The target is a hemerythrin-like domain-containing protein from the Bacteroidota/Chlorobiota group.

Target sequence: MNTATGNLEDDHVHILRLIDVMEFITLNKISDVNHLEIIVDIIRNFADGLHHAKEENLFFPFLATKGFSPQEGPVAIMLNEHVQGRNFVKGISDNIILYKNGNKSASVEIYRNMNGYSDLLRNHIAKENNILFRMADNVLSESEHNQLLYRFGEFEKVHYSSSGPKDYIKMIENLVTFYEIQDQASQ

Starting minibinder sequence: SEEEEEAQFEFAEELIKRLEVQLEEFKDKDALRGQLEALQVFFKKQKPSDKTDAMLEGIEEMLEQLQ

A model of the two together, with the target as the first chain:
């Protein structure tokens, strides 16, 4: 069955694979600037620009009509964590620029911000998947799930080409293949 | 991971405290019940402990108030 929470959880699967790549890069101190820039692009246009945007513009406002205040409670906490995630990404991006301009010590800050993002997002996704989205399922009807799914699809058409988010998902998969990241679901 | 499990537990604890306030303000009972029931399922899946038992007891008390 297709649900609004299931759609968002599918995005999380891809985001977690990107986080696997980021953790591999930071652990091994890999300084492939092209790949670092690709990672920032994926975060800004897929994880934040599509997935969190669906949550912030469509899903959370709908939950507000179900008693989930965006000023207090679980939605407020998730929104604050989205802001924290954006701050880590800015830190990554700014330090990539410094690194490219000759400041080799900026790599320390690149990895620190990548680790901060990775830790934040793993905990964030776990809380959404296991707690908030279960709460949402208890208050959303099948019809309301279908309504949200329709709106997610229309949002994707407006913000992406006819391919939707598939280009970014493929970019994640190319990085996973390049670095030979093991499939955690099969382990 | 243990870190993710701890983050989830702390999040759920905080949510219970916030729901207690909403219950006292006479907010929508059906919405509060749905949230409390999801938290009950979450805590029933956790390792037994004094802390988990206290959370489940608090949830049961709030659900009784919503009858």
């Amino acid at each position: 069955m297709n649900t609004a929470t299931g759609n968002l959880e599918d995005d999380h699967v891809h985001i977690l694979r990107l986080i696997d790549v980021m953790e591999f890069i930071t652990l091994n101190k890999i300084s492939d600037v092209n790949h670092l820039e690709i990672i920032v692009d994926i975060i800004r246009n897929f994880a934040d620009g599509l997935h969190h945007a669906k949550e912030e513009n469509l899903f959370f406002p709908f939950l507000a009509t179900k008693g989930f205040s965006p000023q207090e409670g679980p939605v407020a906490i998730m929104l604050n964590e989205h802001v924290q995630g954006r701050n880590f990404v800015k830190g990554i991006s700014d330090n990539i620029i410094l690194y490219k301009n000759g400041n080799k010590s900026a790599s320390v800050e690149i990895y620190r911000n990548m680790n901060g993002y990775s830790d934040l997002l793993r905990n964030h996704i776990a809380k959404e998947n296991n707690i908030l989205f279960r709460m949402a399922d208890n208050v959303l009807s099948e019809s309301e799930h279908n309504q949200l799914l329709y709106r997610f699809g229309e949002f994707e058409k407006v913000h992406y080409s006819s391919s939707g988010p598939k280009d970014y998902i493929k970019m994640i998969e190319n990085l996973v293949t390049f670095y030979e990241i093991q499939d955690q679901a099969s382990q | 991971s243990e870190e993710e499990e701890e983050a989830q537990f702390e999040f759920a604890e905080e949510l219970i405290k916030r729901l207690e306030v909403q219950l006292e303000e006479f907010k929508d009972k059906d919405a509060l019940r749905g949230q409390l029931e999801a938290l009950q399922v979450f805590f029933k899946k956790q390792k037994p402990s004094d802390k988990t038992d206290a959370m489940l007891e608090g949830i049961e008390e709030m659900l009784e108030q919503l009858q």

All structures and effects on binding described here are computed, and none has been tested experimentally.

Trial 1 applies E3->N/F11->I/L39->F to the binder. In its first helix, E3 lies near the target's like-charged D119, and F11 rests against the target's P74, I77, M78, K127 and I131. L39, in the second helix, touches the target's M135. With these swaps in place, the binder is predicted to fall far short of the starting design. No reliable pose emerges. Losing the broad ring at position 11 is a plausible cause, though none of the swaps is isolated.

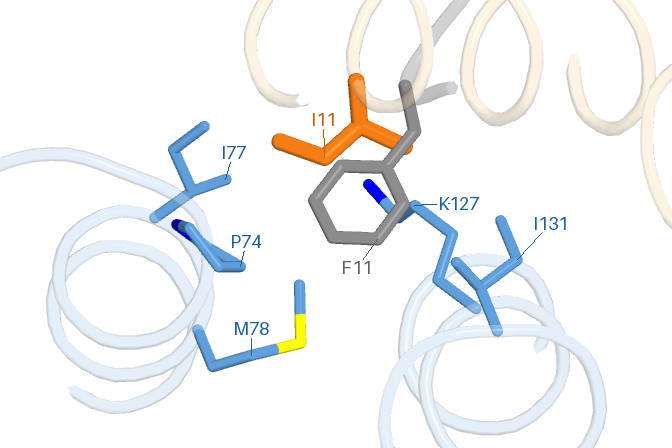
F11->I beside the target's P74, I77, M78, K127 and I131, with the old side chain gray, the new one orange and target residues blue. These views use one predicted model apiece and draw its polar contacts as dashes; some don't hold up in repeat predictions, and the text doesn't count them.

Trial 2 tests Q22->H/E37->L/L39->V. Q22 has no stable partner, E37 grazes the target's N138, and L39 meets M135. The modeled complex is less tightly bound than that of the starting design. Little changes at positions 22 and 37, but V39 scarcely reaches M135, suggesting that valine is too short to replace leucine here.

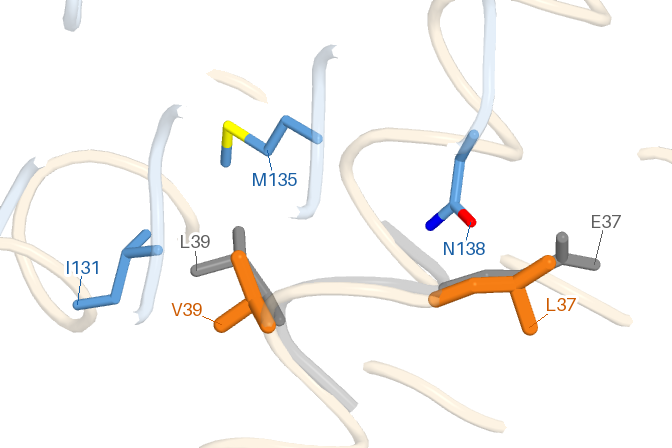
L39->V and E37->L near the target's I131, M135 and N138.

Trial 3 combines A7->Y/Q22->E/L39->F. A7 sits against the target's N123, Q22 is free, and L39 leans on M135. The variant is expected to show much weaker binding than the starting design. Its placement on the target is uncertain, so contacts offer no explanation. Either added ring could crowd a site that holds a smaller side chain.

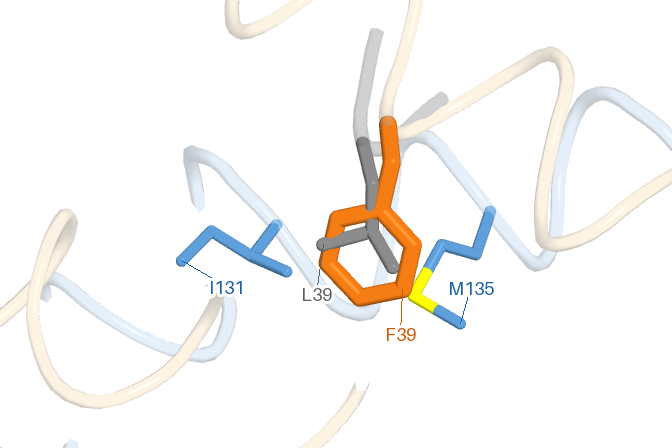
L39->F next to the target's I131 and M135.

Trial 4 introduces A7->E/F11->L/E37->A, where A7 touches the target's N123, F11 spans the patch from P74 to I131, and E37 brushes N138. The calculations indicate that these swaps strongly disfavor complex formation relative to the starting design. E7 gains a hydrogen bond to the target's N123 and a salt bridge with K127, but approaches the negative E81. L11 retains only K127 and I131. The new polar contacts apparently cannot offset that repulsion and the lost nonpolar packing.

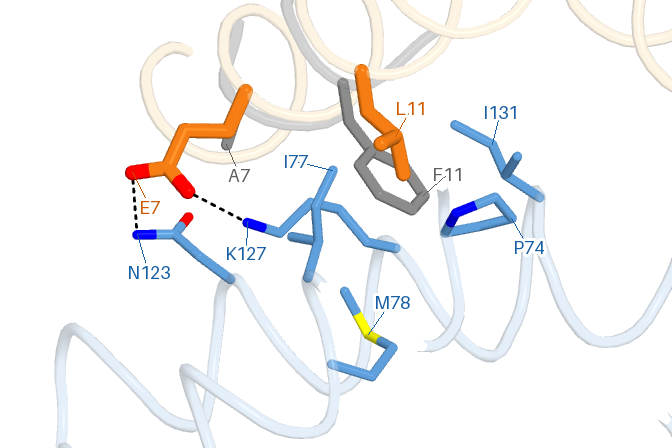
F11->L and A7->E with the target's P74, I77, M78, N123, K127 and I131.

Trial 5 makes L15->D/Q35->L/L39->A. L15 contacts the target's G73, P74 and M135, Q35 contacts F68 and M135, and L39 also meets M135. Predicted engagement with the target fades compared with the starting design. The binder adopts a different pose, with D15 forming a salt bridge to the target's R134 and L35 moving onto P74, K127 and I131. A charge at position 15 probably suits the original, largely nonpolar site poorly.

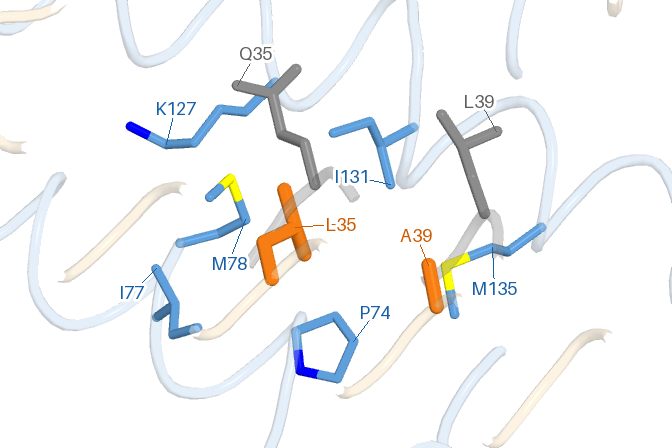
Q35->L and L39->A near the target's P74, K127, I131 and M135, with the old binder superposed on the new pose.

Trial 6 tests F42->L/K51->R. F42, in the second helix, lies against the target's I131, while K51, in the third, makes no lasting contact. Applied to the starting design, the pair is predicted to benefit binding, and it is carried forward. L42 reaches the target's R134 as well as I131, and R51 stays free. The binder's Q35 gains a hydrogen bond to the target's G67 backbone, while G34 loses one to N138. Leucine may let the helix settle differently, although R51 could contribute indirectly.

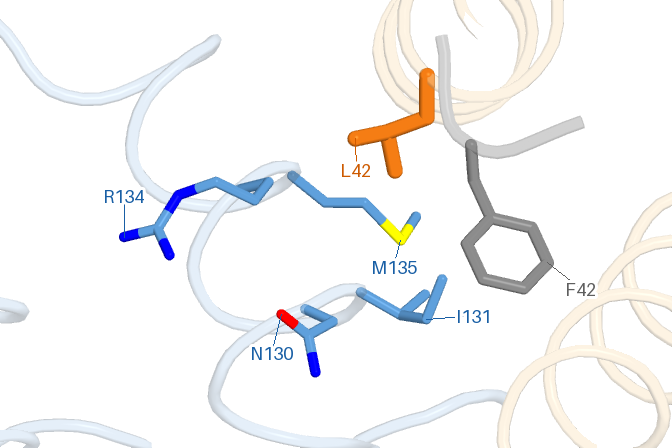
F42->L among the target's N130, I131, R134 and M135.

Trial 7 applies A7->T/F11->K/A31->V. A7 adjoins the target's N123, F11 covers the patch around I77 and M78, and A31 touches G67. With these swaps, the binder is predicted to perform far below the best design so far. The model finds no dependable pose. Lysine would bring a positive charge into a mostly nonpolar site bordered by the target's K127, a likely liability.

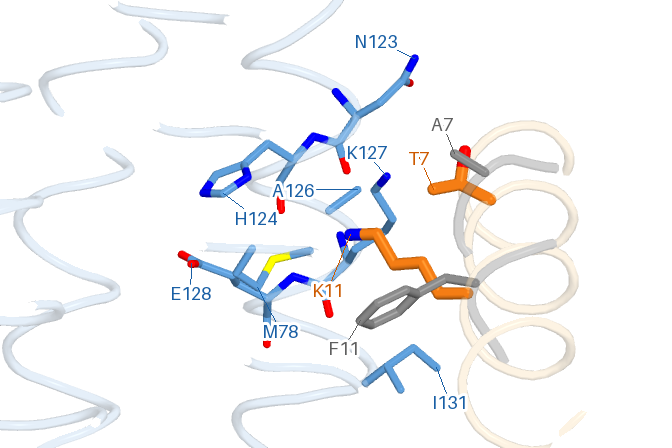
F11->K and A7->T near the target's M78, N123, K127 and I131, with the variant superposed on the earlier pose.

Trial 8 introduces Q8->D/F11->L/R18->D in the first helix. Q8 contacts the target's A126 and N130, F11 occupies its usual patch, and R18 lies along I77. The complex is predicted to be much less tightly bound than that of the best design so far. Again, no pose is trustworthy. Leucine may underfill the site, as in trial 4, but the two aspartates could also destabilize the helix.

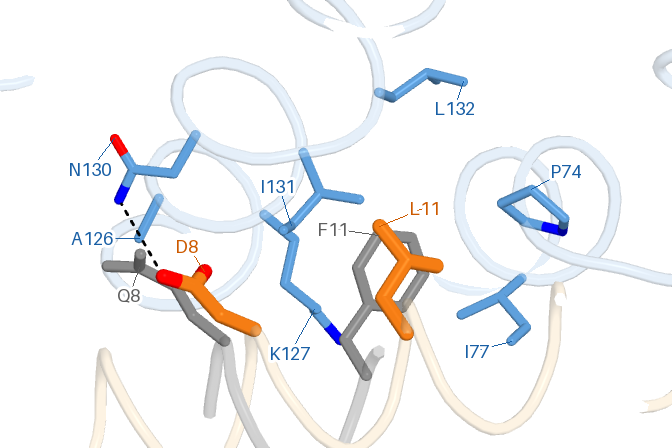
F11->L and Q8->D beside the target's P74, I77, A126, K127, N130 and I131.

Trial 9 combines E3->G/Q8->A/F11->Y. E3 only skims the target's N123, Q8 meets A126 and N130, and F11 contacts P74, I77, M78, K127 and I131. The variant is expected to bind more strongly than the best design so far, and all three swaps are kept. Y11 preserves the ring's contacts and adds a hydrogen bond to the target's P74 backbone. The binder's A8 and A12 now touch I131, and its E4 forms a salt bridge with the target's R122. Tyrosine plausibly helps by adding a hydroxyl without sacrificing packing, though the smaller A8 may share the credit.

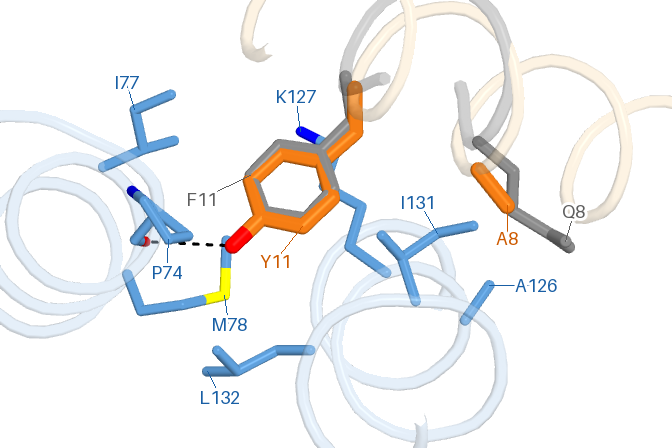
F11->Y and Q8->A with the target's P74, I77, M78, A126, K127, I131 and L132.

Trial 10 makes K27->R/L42->F. K27, in a binder loop, forms a salt bridge with the target's E72, and L42 contacts I131 and R134. The calculations indicate that the pair strongly disfavors complex formation relative to the best design so far. R27 keeps the salt bridge, but F42 touches only I131. The binder's A31 and Q35 lose their contacts with the target's G67, and A8 leaves I131. A small shift in seating may be responsible, but neither swap can be singled out.

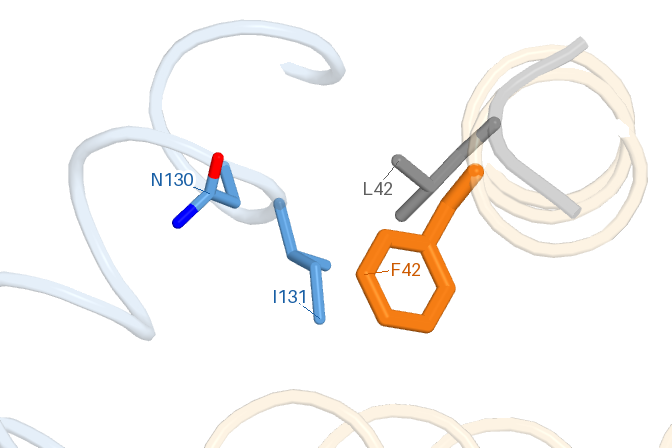
L42->F by the target's N130 and I131, with the old binder superposed on the new pose.

Trial 11 tests L15->T/Q35->R/L42->F. L15 touches the target's P74, Q35 contacts F68 and M135 and hydrogen bonds to the G67 backbone, and L42 meets I131 and R134. Predicted engagement intensifies over the best design so far, and this variant takes its place. T15 reaches both P74 and M135, R35 preserves the glutamine's contacts, and F42 touches I131. The binder's R18 gains a salt bridge and its Q22 a hydrogen bond, both with the target's E72, while E4 loses its bridge to R122. Because L42->F also appears in trial 10, its effect seems to depend on the accompanying swaps.

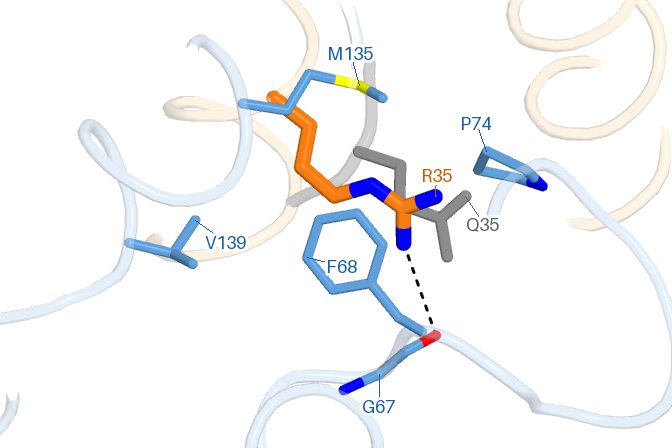
Q35->R with the target's G67, F68, P74, M135 and V139.

Trial 12 applies A12->G/R18->Q/F42->W. A12 and F42 both rest on the target's I131, and R18 pairs with E72. Applied to the best design so far, the set is predicted to be detrimental to binding. W42 extends to the target's N130, but G12 nearly loses I131, and Q18 only grazes E72 and G73. The missing methyl group and salt bridge probably outweigh any gain from the larger ring.

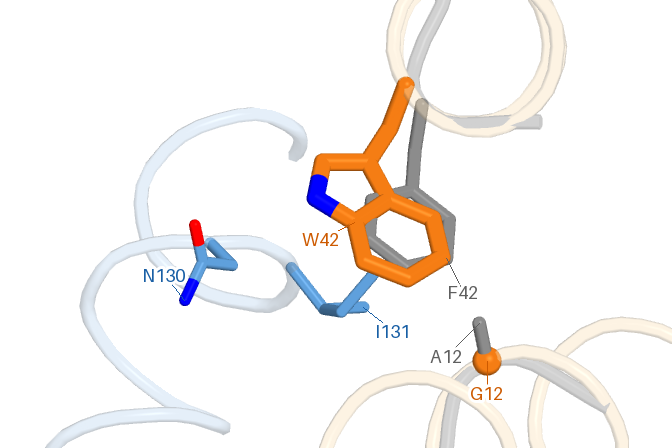
F42->W and A12->G beside the target's N130 and I131.

Trial 13 introduces S1->T/Y11->Q/A31->D. S1 brushes the target's Q187, Y11 fills its patch, now including L132, and bonds to the P74 backbone, and A31 touches V139. With these swaps, the binder is predicted to underperform the best design so far by a wide margin. No convincing pose is found. Glutamine lacks the ring's nonpolar surface, and aspartate would put a charge beside the target's valine, so either may be at fault.

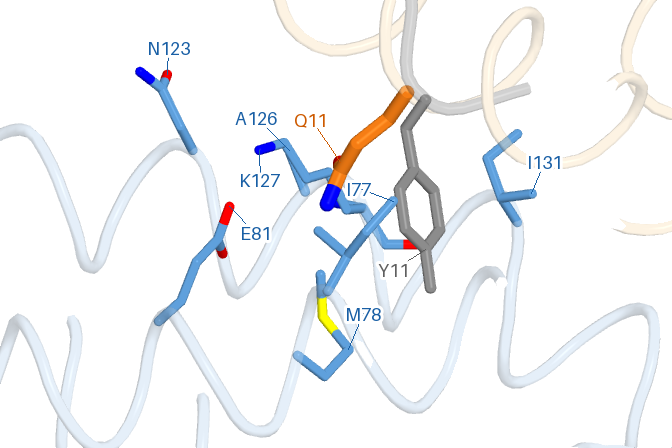
Y11->Q near the target's I77, M78, K127 and I131, with the variant superposed on the earlier pose.

Trial 14 combines E14->Q/F26->M/A38->I. E14 skims the target's I77, the loop residue F26 touches G67, and A38 sits against R134 and M135. The modeled complex is far less tightly bound than that of the best design so far. Q14 settles on I77 and I38 adds N138, but M26 loses contact. The binder's Q22 and G34 lose hydrogen bonds to the target's E72 and N138, respectively, and A31 leaves V139. The bulkier isoleucine may wedge the second helix away, although losing F26 could also matter.

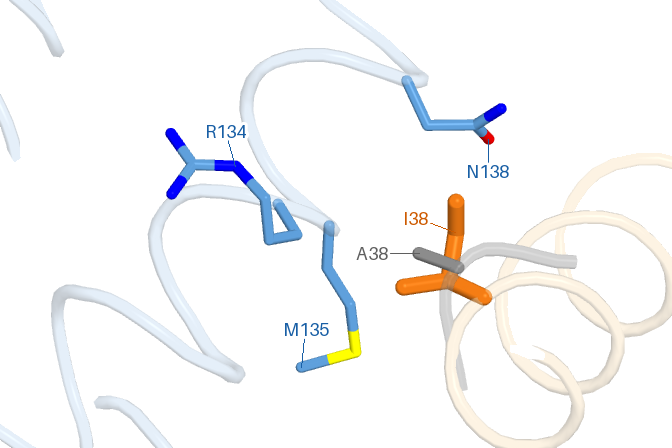
A38->I against the target's R134, M135 and N138.

Trial 15 makes Y11->L/R35->F. Y11 holds the patch around the target's P74 and I131, while R35 contacts F68 and M135 and bonds to the G67 backbone. The variant is expected to show much weaker binding than the best design so far. The pose changes, leaving L11 in faint contact with the target's N138 while F35 takes over P74, M78, K127 and I131. This suggests that the patch attracts an aromatic ring even at the cost of the original arrangement.

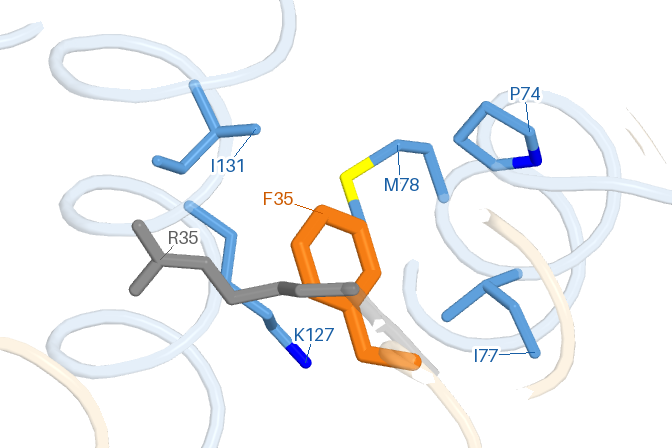
R35->F at the target's P74, I77, M78, K127 and I131, with the old binder superposed on the new pose.

Trial 16 tests A8->Y/A31->I/R35->S. A8 lightly touches the target's A126, K127, N130 and I131, A31 meets V139, and R35 engages G67, F68 and M135. The calculations indicate that these swaps strongly disfavor complex formation relative to the best design so far. Y8 hydrogen bonds to the target's N130 and I31 adds K66, but S35 keeps only M135, and the binder's Q22 loses its bond to E72. Serine is probably too short to reach the loop holding G67 and F68.

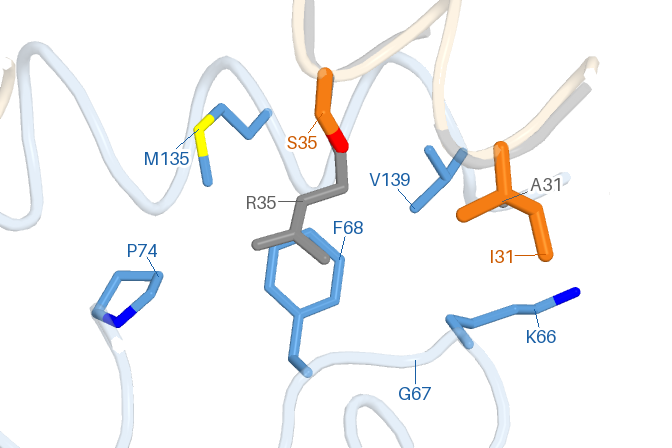
R35->S and A31->I with the target's K66, G67, F68, P74, M135 and V139.

The best design overall comes from trial 11 and carries E3->G/Q8->A/F11->Y/L15->T/Q35->R/K51->R, with position 42 back to phenylalanine. It is predicted to bind far better than the starting design, and its interface is modeled with confidence.

Final sequence: SEGEEEAAFEYAEETIKRLEVQLEEFKDKDALRGRLEALQVFFKKQKPSDRTDAMLEGIEEMLEQLQ

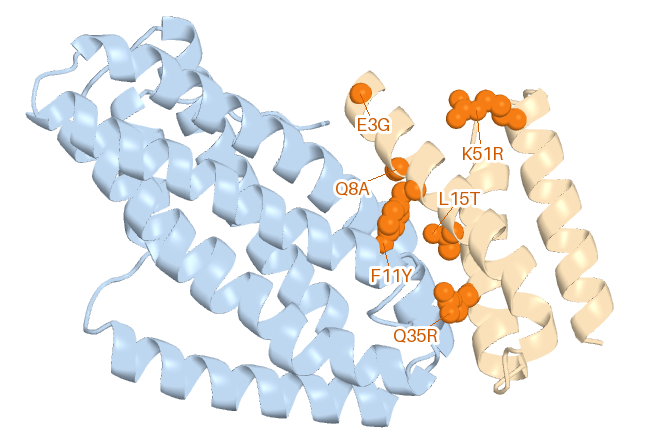
The final complex, with the target pale blue, the binder pale orange and side chains that differ from the start as orange spheres.

The predictions favor a binder whose first two helices cover the nonpolar surface around the target's P74, I131 and M135. The clearest preference is an aromatic ring at binder position 11, with tyrosine also bonding to the target's P74 backbone. Every variant with isoleucine, leucine, lysine or glutamine there fares far worse. Around the target's M135, the favored binder residues are an uncharged threonine at 15, alanine at 38, leucine at 39, and a long hydrogen-bond donor such as arginine at 35 that also reaches G67. Position 42 accommodates leucine or phenylalanine against the target's I131, depending on context. At the rim, the binder's R18 and Q22 complement the target's E72, and F26 touches G67.

The predictions argue against enlarging the binder's alanines at 7, 31 and 38, removing the methyl group at 12, placing aspartate at 15, or putting short or hydrophobic residues at 35. Because every trial changes several residues, these preferences remain inferences from combined swaps.